# Editing a minibinder against a bL12 domain protein

The target was the large ribosomal subunit protein bL12 C-terminal domain-containing protein from Hyphomonadaceae.

Target sequence: MEDYLDKILQPEVLFTLFVVFLFGRAIAGGRKKENSLSPTPPTPAEVDAALKRVTMSKWLEIDAELDARKKIRAIKLLRDATGLGLKDSKEAIEERERKRDLRL

Starting binder: SSLSEEEIAKILEEIYKILEDAYLNQLVPIVEAVRKALGDGEEGKDLIDGLEDFLIDAVEEHIDEILAAIKKALENN

Structure prediction before any mutation:
């Protein structure tokens, strides 16, 4: 009785998400962010500096989302707090998840 | 064999994690490809930030909608 899982993970569902990306790209008027770093991808040192600017209070919010198993929300919070792009924010959150798993 | 509320919640949590990882793994290469095509200009940075904001919000909303539909199907069947 895993018919619902098979149905949801079908290529049609994933293709719908791809269509959303295409429409989002075609329609996107960006929201301006005051905390943008530089126009080029940040170096590892710039990523580390941005992560050091995150307050303990913000890390508690991020950890609360990770406790709720909401990784996308945690990534969003970190991106908003640091100005890092999606890739760097995702990698930082995944590193934090690994550290939290080791504290089991 | 019918599904209990606890079994439904566990299925939804598992699906959420699968969808979340699938979307994130899909988004990063797409955004990086757009970044590469736009180059290093400041106008490109603002566009990429806006694209990321839109895609993150859209994915989060779509995952919630997908899970709500699955939950309803599991409860009604």

All structures and binding outcomes described here were computed, not measured.

## Acidic side chains and the loop between the helices

In the first trial, E52K+D53T underperformed the starting design in silico by a wide margin. Binder Glu52 and Asp53 had both formed salt bridges with target Arg79, and Glu52 also hydrogen-bonded to the backbone of target Leu86. The variant could not be placed reliably on the target. Removing both acids and putting a positive charge beside an arginine probably disrupted this site.

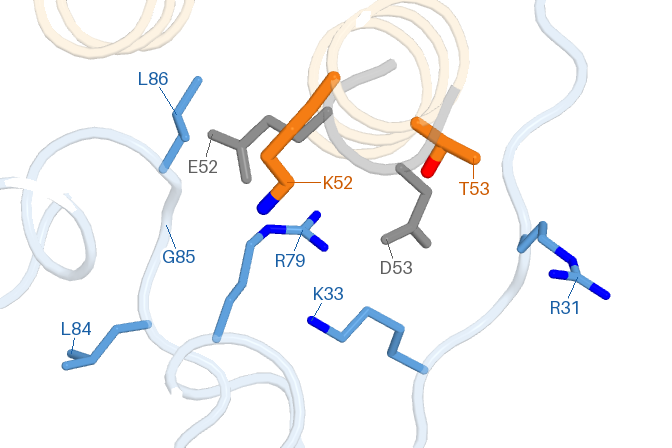
E52K+D53T laid onto the earlier design's pose near target Arg79 and Leu86, with old side chains gray, new ones orange and target residues blue. In every panel, a dashed line is a polar contact in that particular model; the text goes by what most predictions agree on, which may be fewer bonds.

D40N+I66F was predicted to weaken binding, so the starting design remained the parent. In the binder's loop, Asp40 had rested against target Thr40, while Ile66 on helix 2 touched target Ile8. No dependable complex emerged to show whether the lost charge or the bulkier ring was responsible.

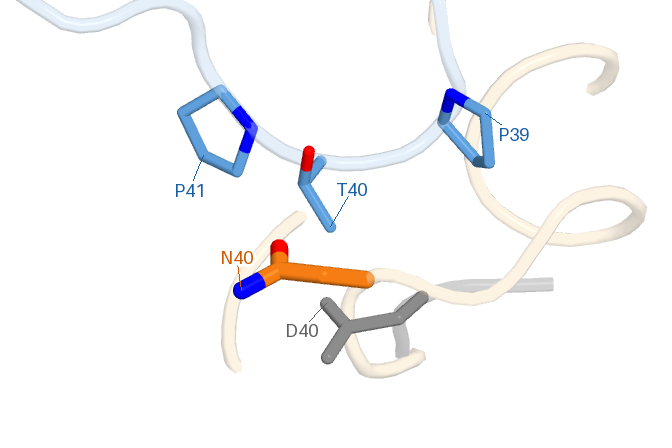
D40N beside target Pro39, Thr40 and Pro41.

I15P+K45Y+I66V left predicted binding about the same and was not kept. Binder Lys45 had only grazed the target, whereas the tyrosine lay against target Pro39, Thr40 and Pro41. Binder Val66 preserved the contact with target Ile8, and position 15 had no consistent partner before or after. Binder Glu13 lost its salt bridge to target Arg69, so gains and losses may have cancelled.

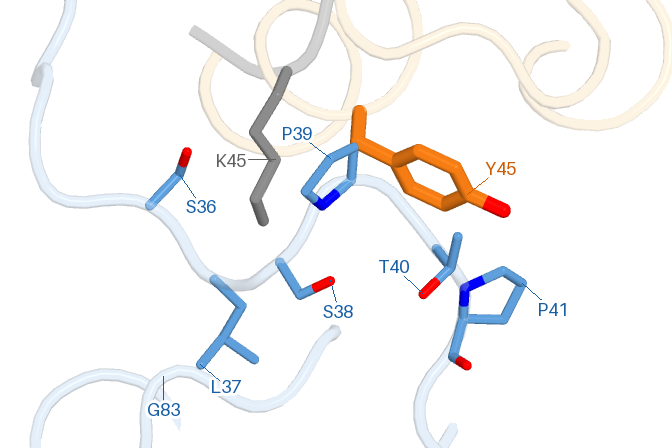
K45Y beside the target stretch from Ser36 to Pro41.

## Facing the target's Arg69 to Arg73 segment

E20R+E60V underperformed the parent in silico and gave no trustworthy pose. Glu20 on binder helix 1 had hydrogen-bonded to the backbone of target Lys71 and Ile72, and Glu60 on helix 2 had paired with target Arg73. Both edits removed negative charge opposite a very basic segment, and either could have contributed.

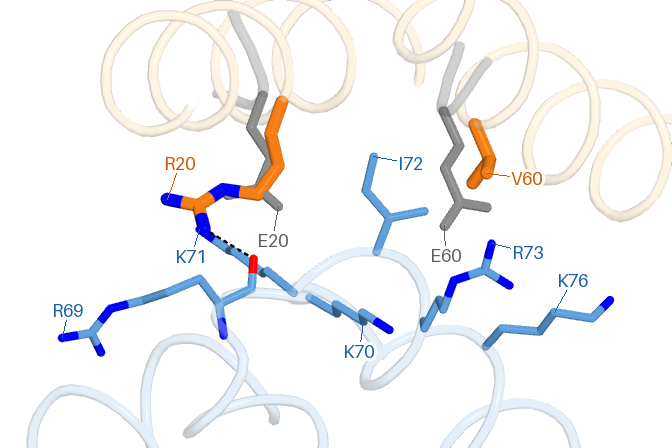
E20R+E60V with target Lys71, Ile72, Arg73 and Lys76.

Y16D+A73Y was predicted to strengthen binding and became the parent. Binder Tyr16 had leaned on target Lys70, and the aspartate formed a salt bridge with it instead. Binder position 73 made no lasting target contact as either residue. The new charge pair was the likelier explanation, although the two edits were not tested separately.

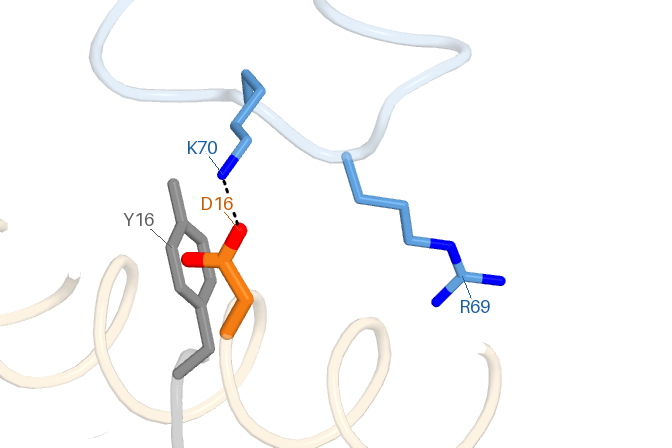
Y16D beside target Arg69 and Lys70.

With E20R+V59G, predicted binding weakened sharply, and the binder's placement became uncertain. Arginine cannot accept backbone hydrogen bonds as binder Glu20 could at target Lys71 and Ile72, and it brings a positive charge toward lysines. Binder Val59 had only brushed target Ile72, but glycine may also have destabilized helix 2.

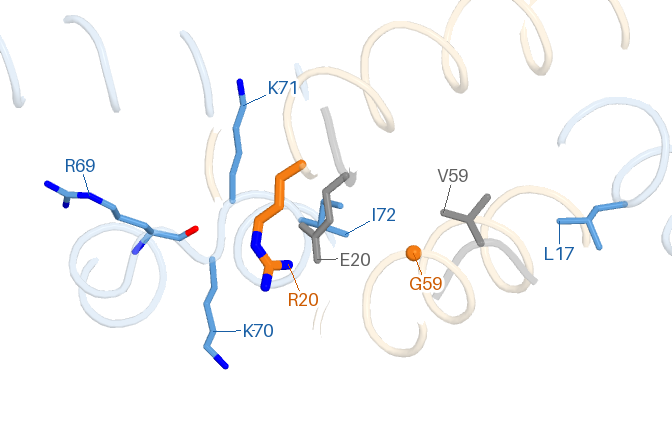
E20R+V59G with target Leu17 and Arg69 through Ile72.

E20W+E52T greatly underperformed the parent in silico. This trial replaced the binder side chains that gripped the target backbone at Lys71 and Ile72 and at Leu86. There was no reliable structure to inspect, but tryptophan lacks glutamate's acceptor oxygens, and the short, neutral threonine cannot form a salt bridge with target Arg79.

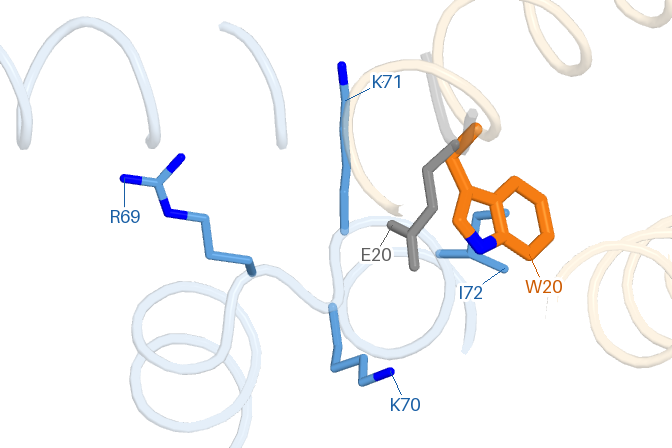
E20W laid onto the earlier design's pose, beside target Arg69 through Ile72.

E20M+V31I was predicted to weaken binding severely, leaving no well-defined complex. Binder Val31 had made only glancing contact with target Leu86, and isoleucine was a modest change. Suspicion therefore fell on binder Met20, which has roughly glutamate's reach but is a poor hydrogen-bond partner for the target backbone.

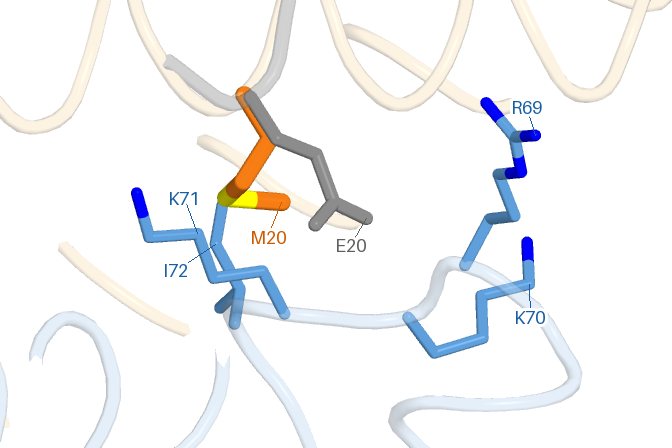
E20M superposed on the earlier design's pose, near target Lys70, Lys71 and Ile72.

E20Q+E32Q+V59L outperformed the parent in silico, and all three edits were carried forward. Binder Gln20 kept the hydrogen bonds to the backbone of target Lys71 and Ile72 and added one to that of Arg69. An amide can both accept and donate, which suggested that this position needed hydrogen bonding more than charge. Binder Gln32 lay against target Lys87 as the glutamate had, while Leu59 made fuller contact with target Ile72 and reached Phe18, so the credit could not be assigned to one edit.

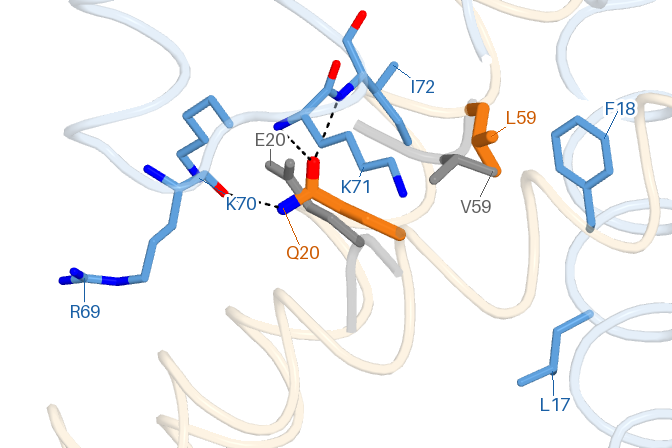
E20Q+V59L with target Phe18 and Arg69 through Ile72.

## Around target Arg79, Leu86 and Ile75

E52A+E61R underperformed the new parent heavily in silico, and the binder shifted on the target. Binder Ala52 only skimmed target Arg79 and Leu86, without the glutamate's salt bridge or backbone hydrogen bond. Binder Glu61 had touched target Phe21 and paired with Arg25, whereas Arg61 found no stable partner. Each edit thus removed a charge pair.

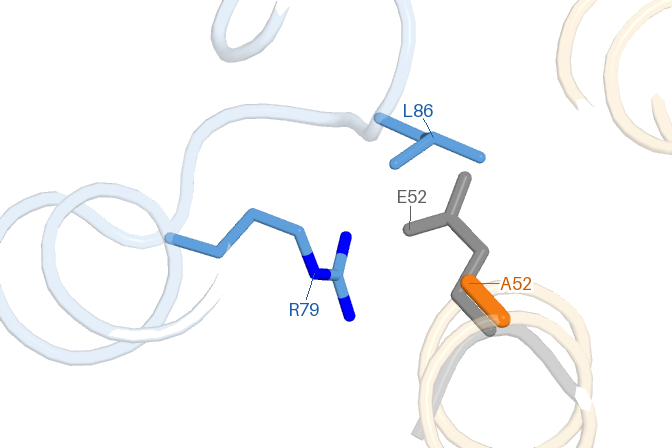
E52A near target Arg79 and Leu86, with the old binder laid onto the new pose.

D16Y+L27G+L74K was predicted to weaken binding greatly, and no convincing pose was found. The edits took away binder Asp16, the partner of target Lys70, along with Leu27 and Leu74, which had sat against target Leu86 and Met1, respectively. Lost charge pairing, lost hydrophobic contact and a glycine within helix 1 were all plausible causes.

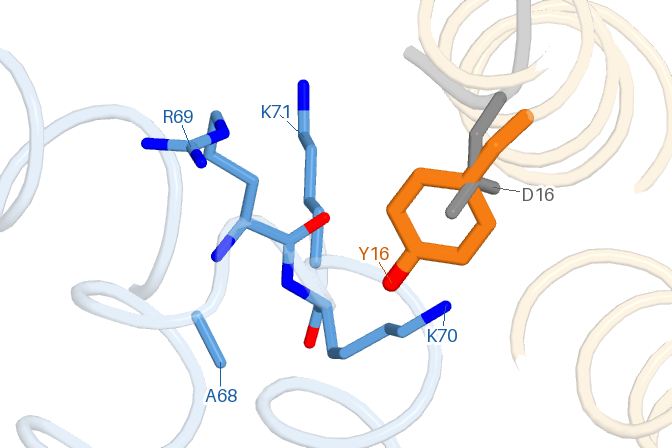
D16Y laid onto the earlier design's pose, beside target Arg69, Lys70 and Lys71.

In silico, Q26D+R35Y+E52Q fell far short of the parent and could not be positioned with confidence. Binder Gln26 had hydrogen-bonded to the backbone of target Pro11, and Arg35 lightly touched target Pro41. Glutamine at binder position 52 retained glutamate's shape without its charge, hinting that the salt bridge to target Arg79 mattered, though the accompanying edits clouded that reading.

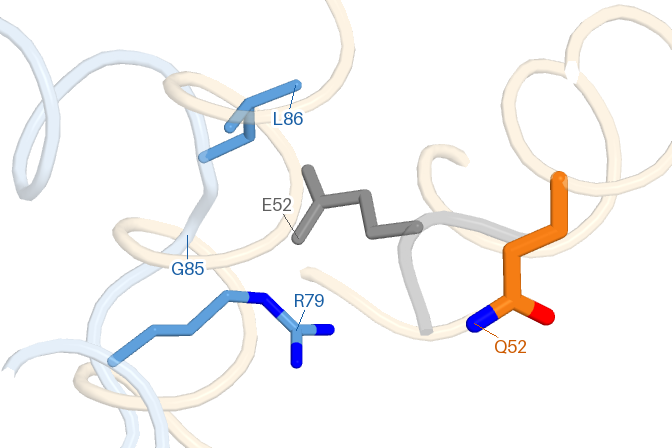
E52Q superposed on the earlier design's pose, with target Arg79, Gly85 and Leu86.

L3V+L24V underperformed by a large margin in silico. Binder Leu24 had nestled among target Lys71, Ile72, Ile75 and Lys90, and the shorter valine no longer reached Lys71. Binder Leu3 gave up only a faint contact with target Met1. The salt bridge from binder Glu13 to target Arg69 also disappeared. Poorer filling at position 24 seemed the likeliest cause, perhaps compounded by valine's lower preference for helices.

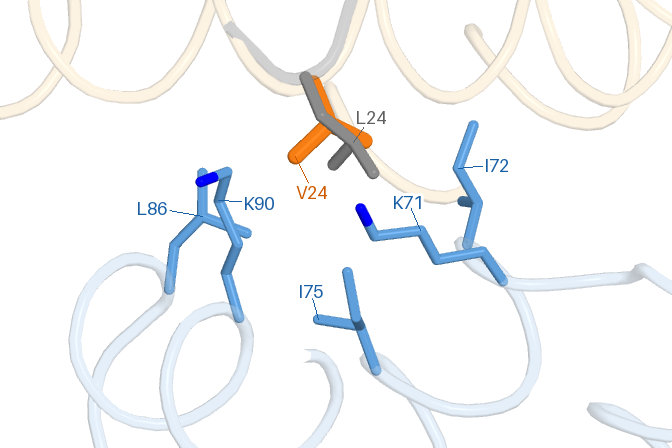
L24V among target Lys71, Ile72, Ile75, Leu86 and Lys90.

## Along binder helix 2

E13D+I56L was predicted to strengthen binding, and the variant took over as parent. Binder Asp13 retained the salt bridge with target Arg69, and Leu56 contacted target Lys76 and Leu86 as isoleucine had. Nearby, binder Glu60 gained a salt bridge to target Lys76, while binder Asp49 lost one to target Arg79. The fit may have improved subtly, but the contacts gave no clear explanation.

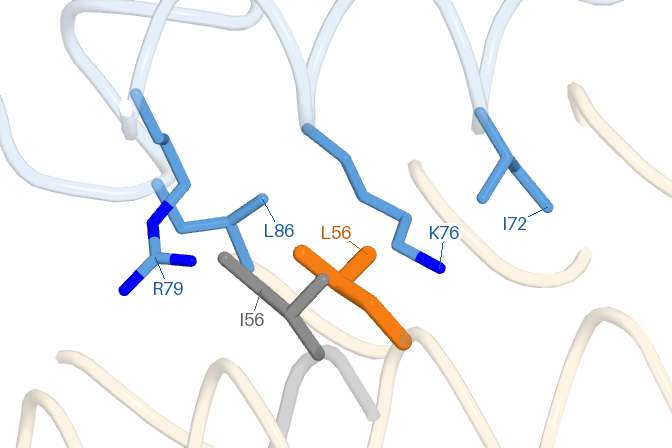
I56L with target Ile72, Lys76, Arg79 and Leu86.

G41T+L59A outperformed that parent in silico and was retained. Thr41 in the binder's loop only grazed target Pro39, as glycine had, and binder Ala59 gave up most of leucine's contact with target Ile72. The pose shifted, and contacts with target Phe15 and Leu22 were lost. These changes did not account for the gain, but they indicated that position 59 did not need a large side chain.

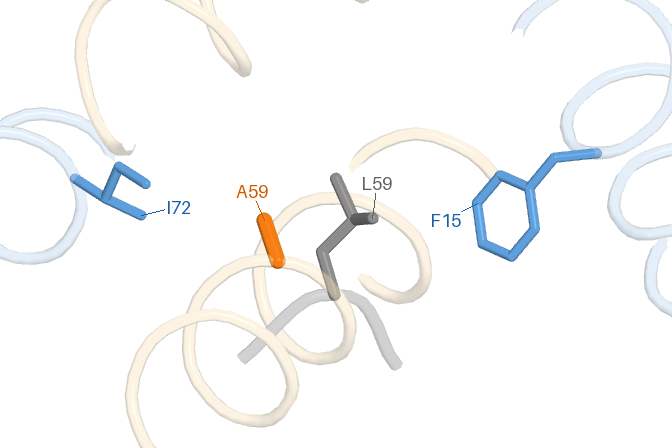
L59A near target Phe15 and Ile72.

E42A+E52D performed about as well as the parent in silico and was not adopted. Binder Asp52 lost contact with target Gly85 but kept both the salt bridge to Arg79 and the hydrogen bond to the Leu86 backbone. Binder position 42 stayed at the fringe of target Pro39. Set beside the lysine, threonine, alanine and glutamine variants, this suggested that a carboxylate mattered more at position 52 than side-chain length.

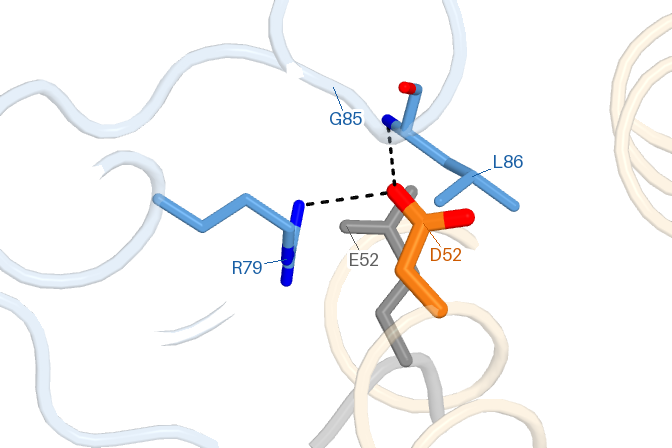
E52D beside target Arg79, Gly85 and Leu86.

Q32M+D46V+L47M made no appreciable difference to predicted binding, and the parent stood. Although the pose moved, binder Met32 rested on target Lys87 as glutamine and glutamate had. Binder Val46 picked up a marginal contact with target Gly30, and position 47 remained without a regular partner, so these sites appeared tolerant.

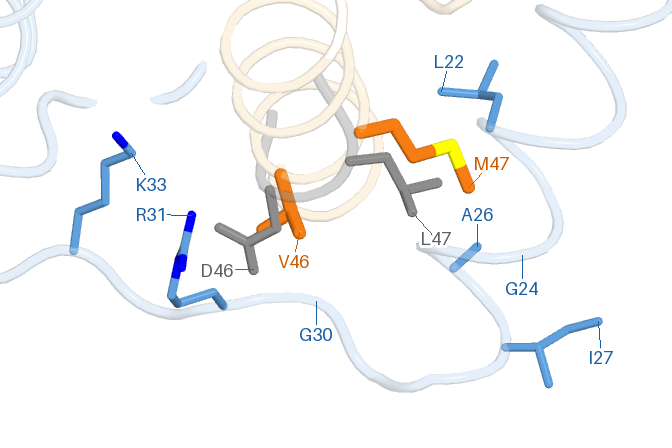
D46V+L47M near target Ile27, Gly30, Arg31 and Lys33.

## The interface as a whole

The best design was the one produced by the G41T+L59A trial, and it far outperformed the starting binder in silico. Relative to the start, it carried E13D+Y16D+E20Q+E32Q+G41T+I56L+V59A+A73Y, and its complex was predicted with confidence.

Final binder: SSLSEEEIAKILDEIDKILQDAYLNQLVPIVQAVRKALGDTEEGKDLIDGLEDFLLDAAEEHIDEILAAIKKYLENN

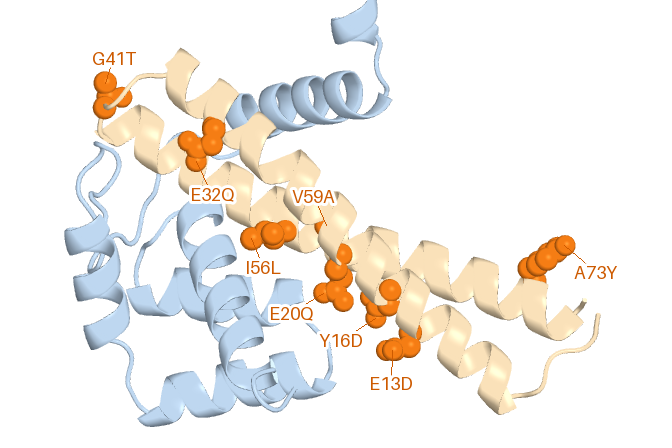
The final complex, with the target pale blue, the binder pale orange and side chains that differ from the start as orange spheres.

The predictions favored a binder that met this target's basic surface with acids. On binder helix 1, Asp13, Asp16 and Asp21 paired with target Arg69, Lys70 and Lys71, respectively. On helix 2, Asp49 paired with target Lys33, Glu52 and Asp53 with target Arg79, Asp57 with target Lys76, and Glu60 with target Arg73 and Lys76. Between these charges, binder Leu24, Val28 and Leu56 covered the hydrophobic patch of target Ile72, Ile75 and Leu86.

The most selective binder positions appeared to be 20 and 52, both of which reached the target backbone. The predictions favored glutamine or glutamate at 20, and glutamate or aspartate at 52. With the caution that edits always came in groups, they disfavored arginine, tryptophan or methionine at 20, loss of the acid at 52, a shorter side chain at 24, and glycine substitutions within the helices.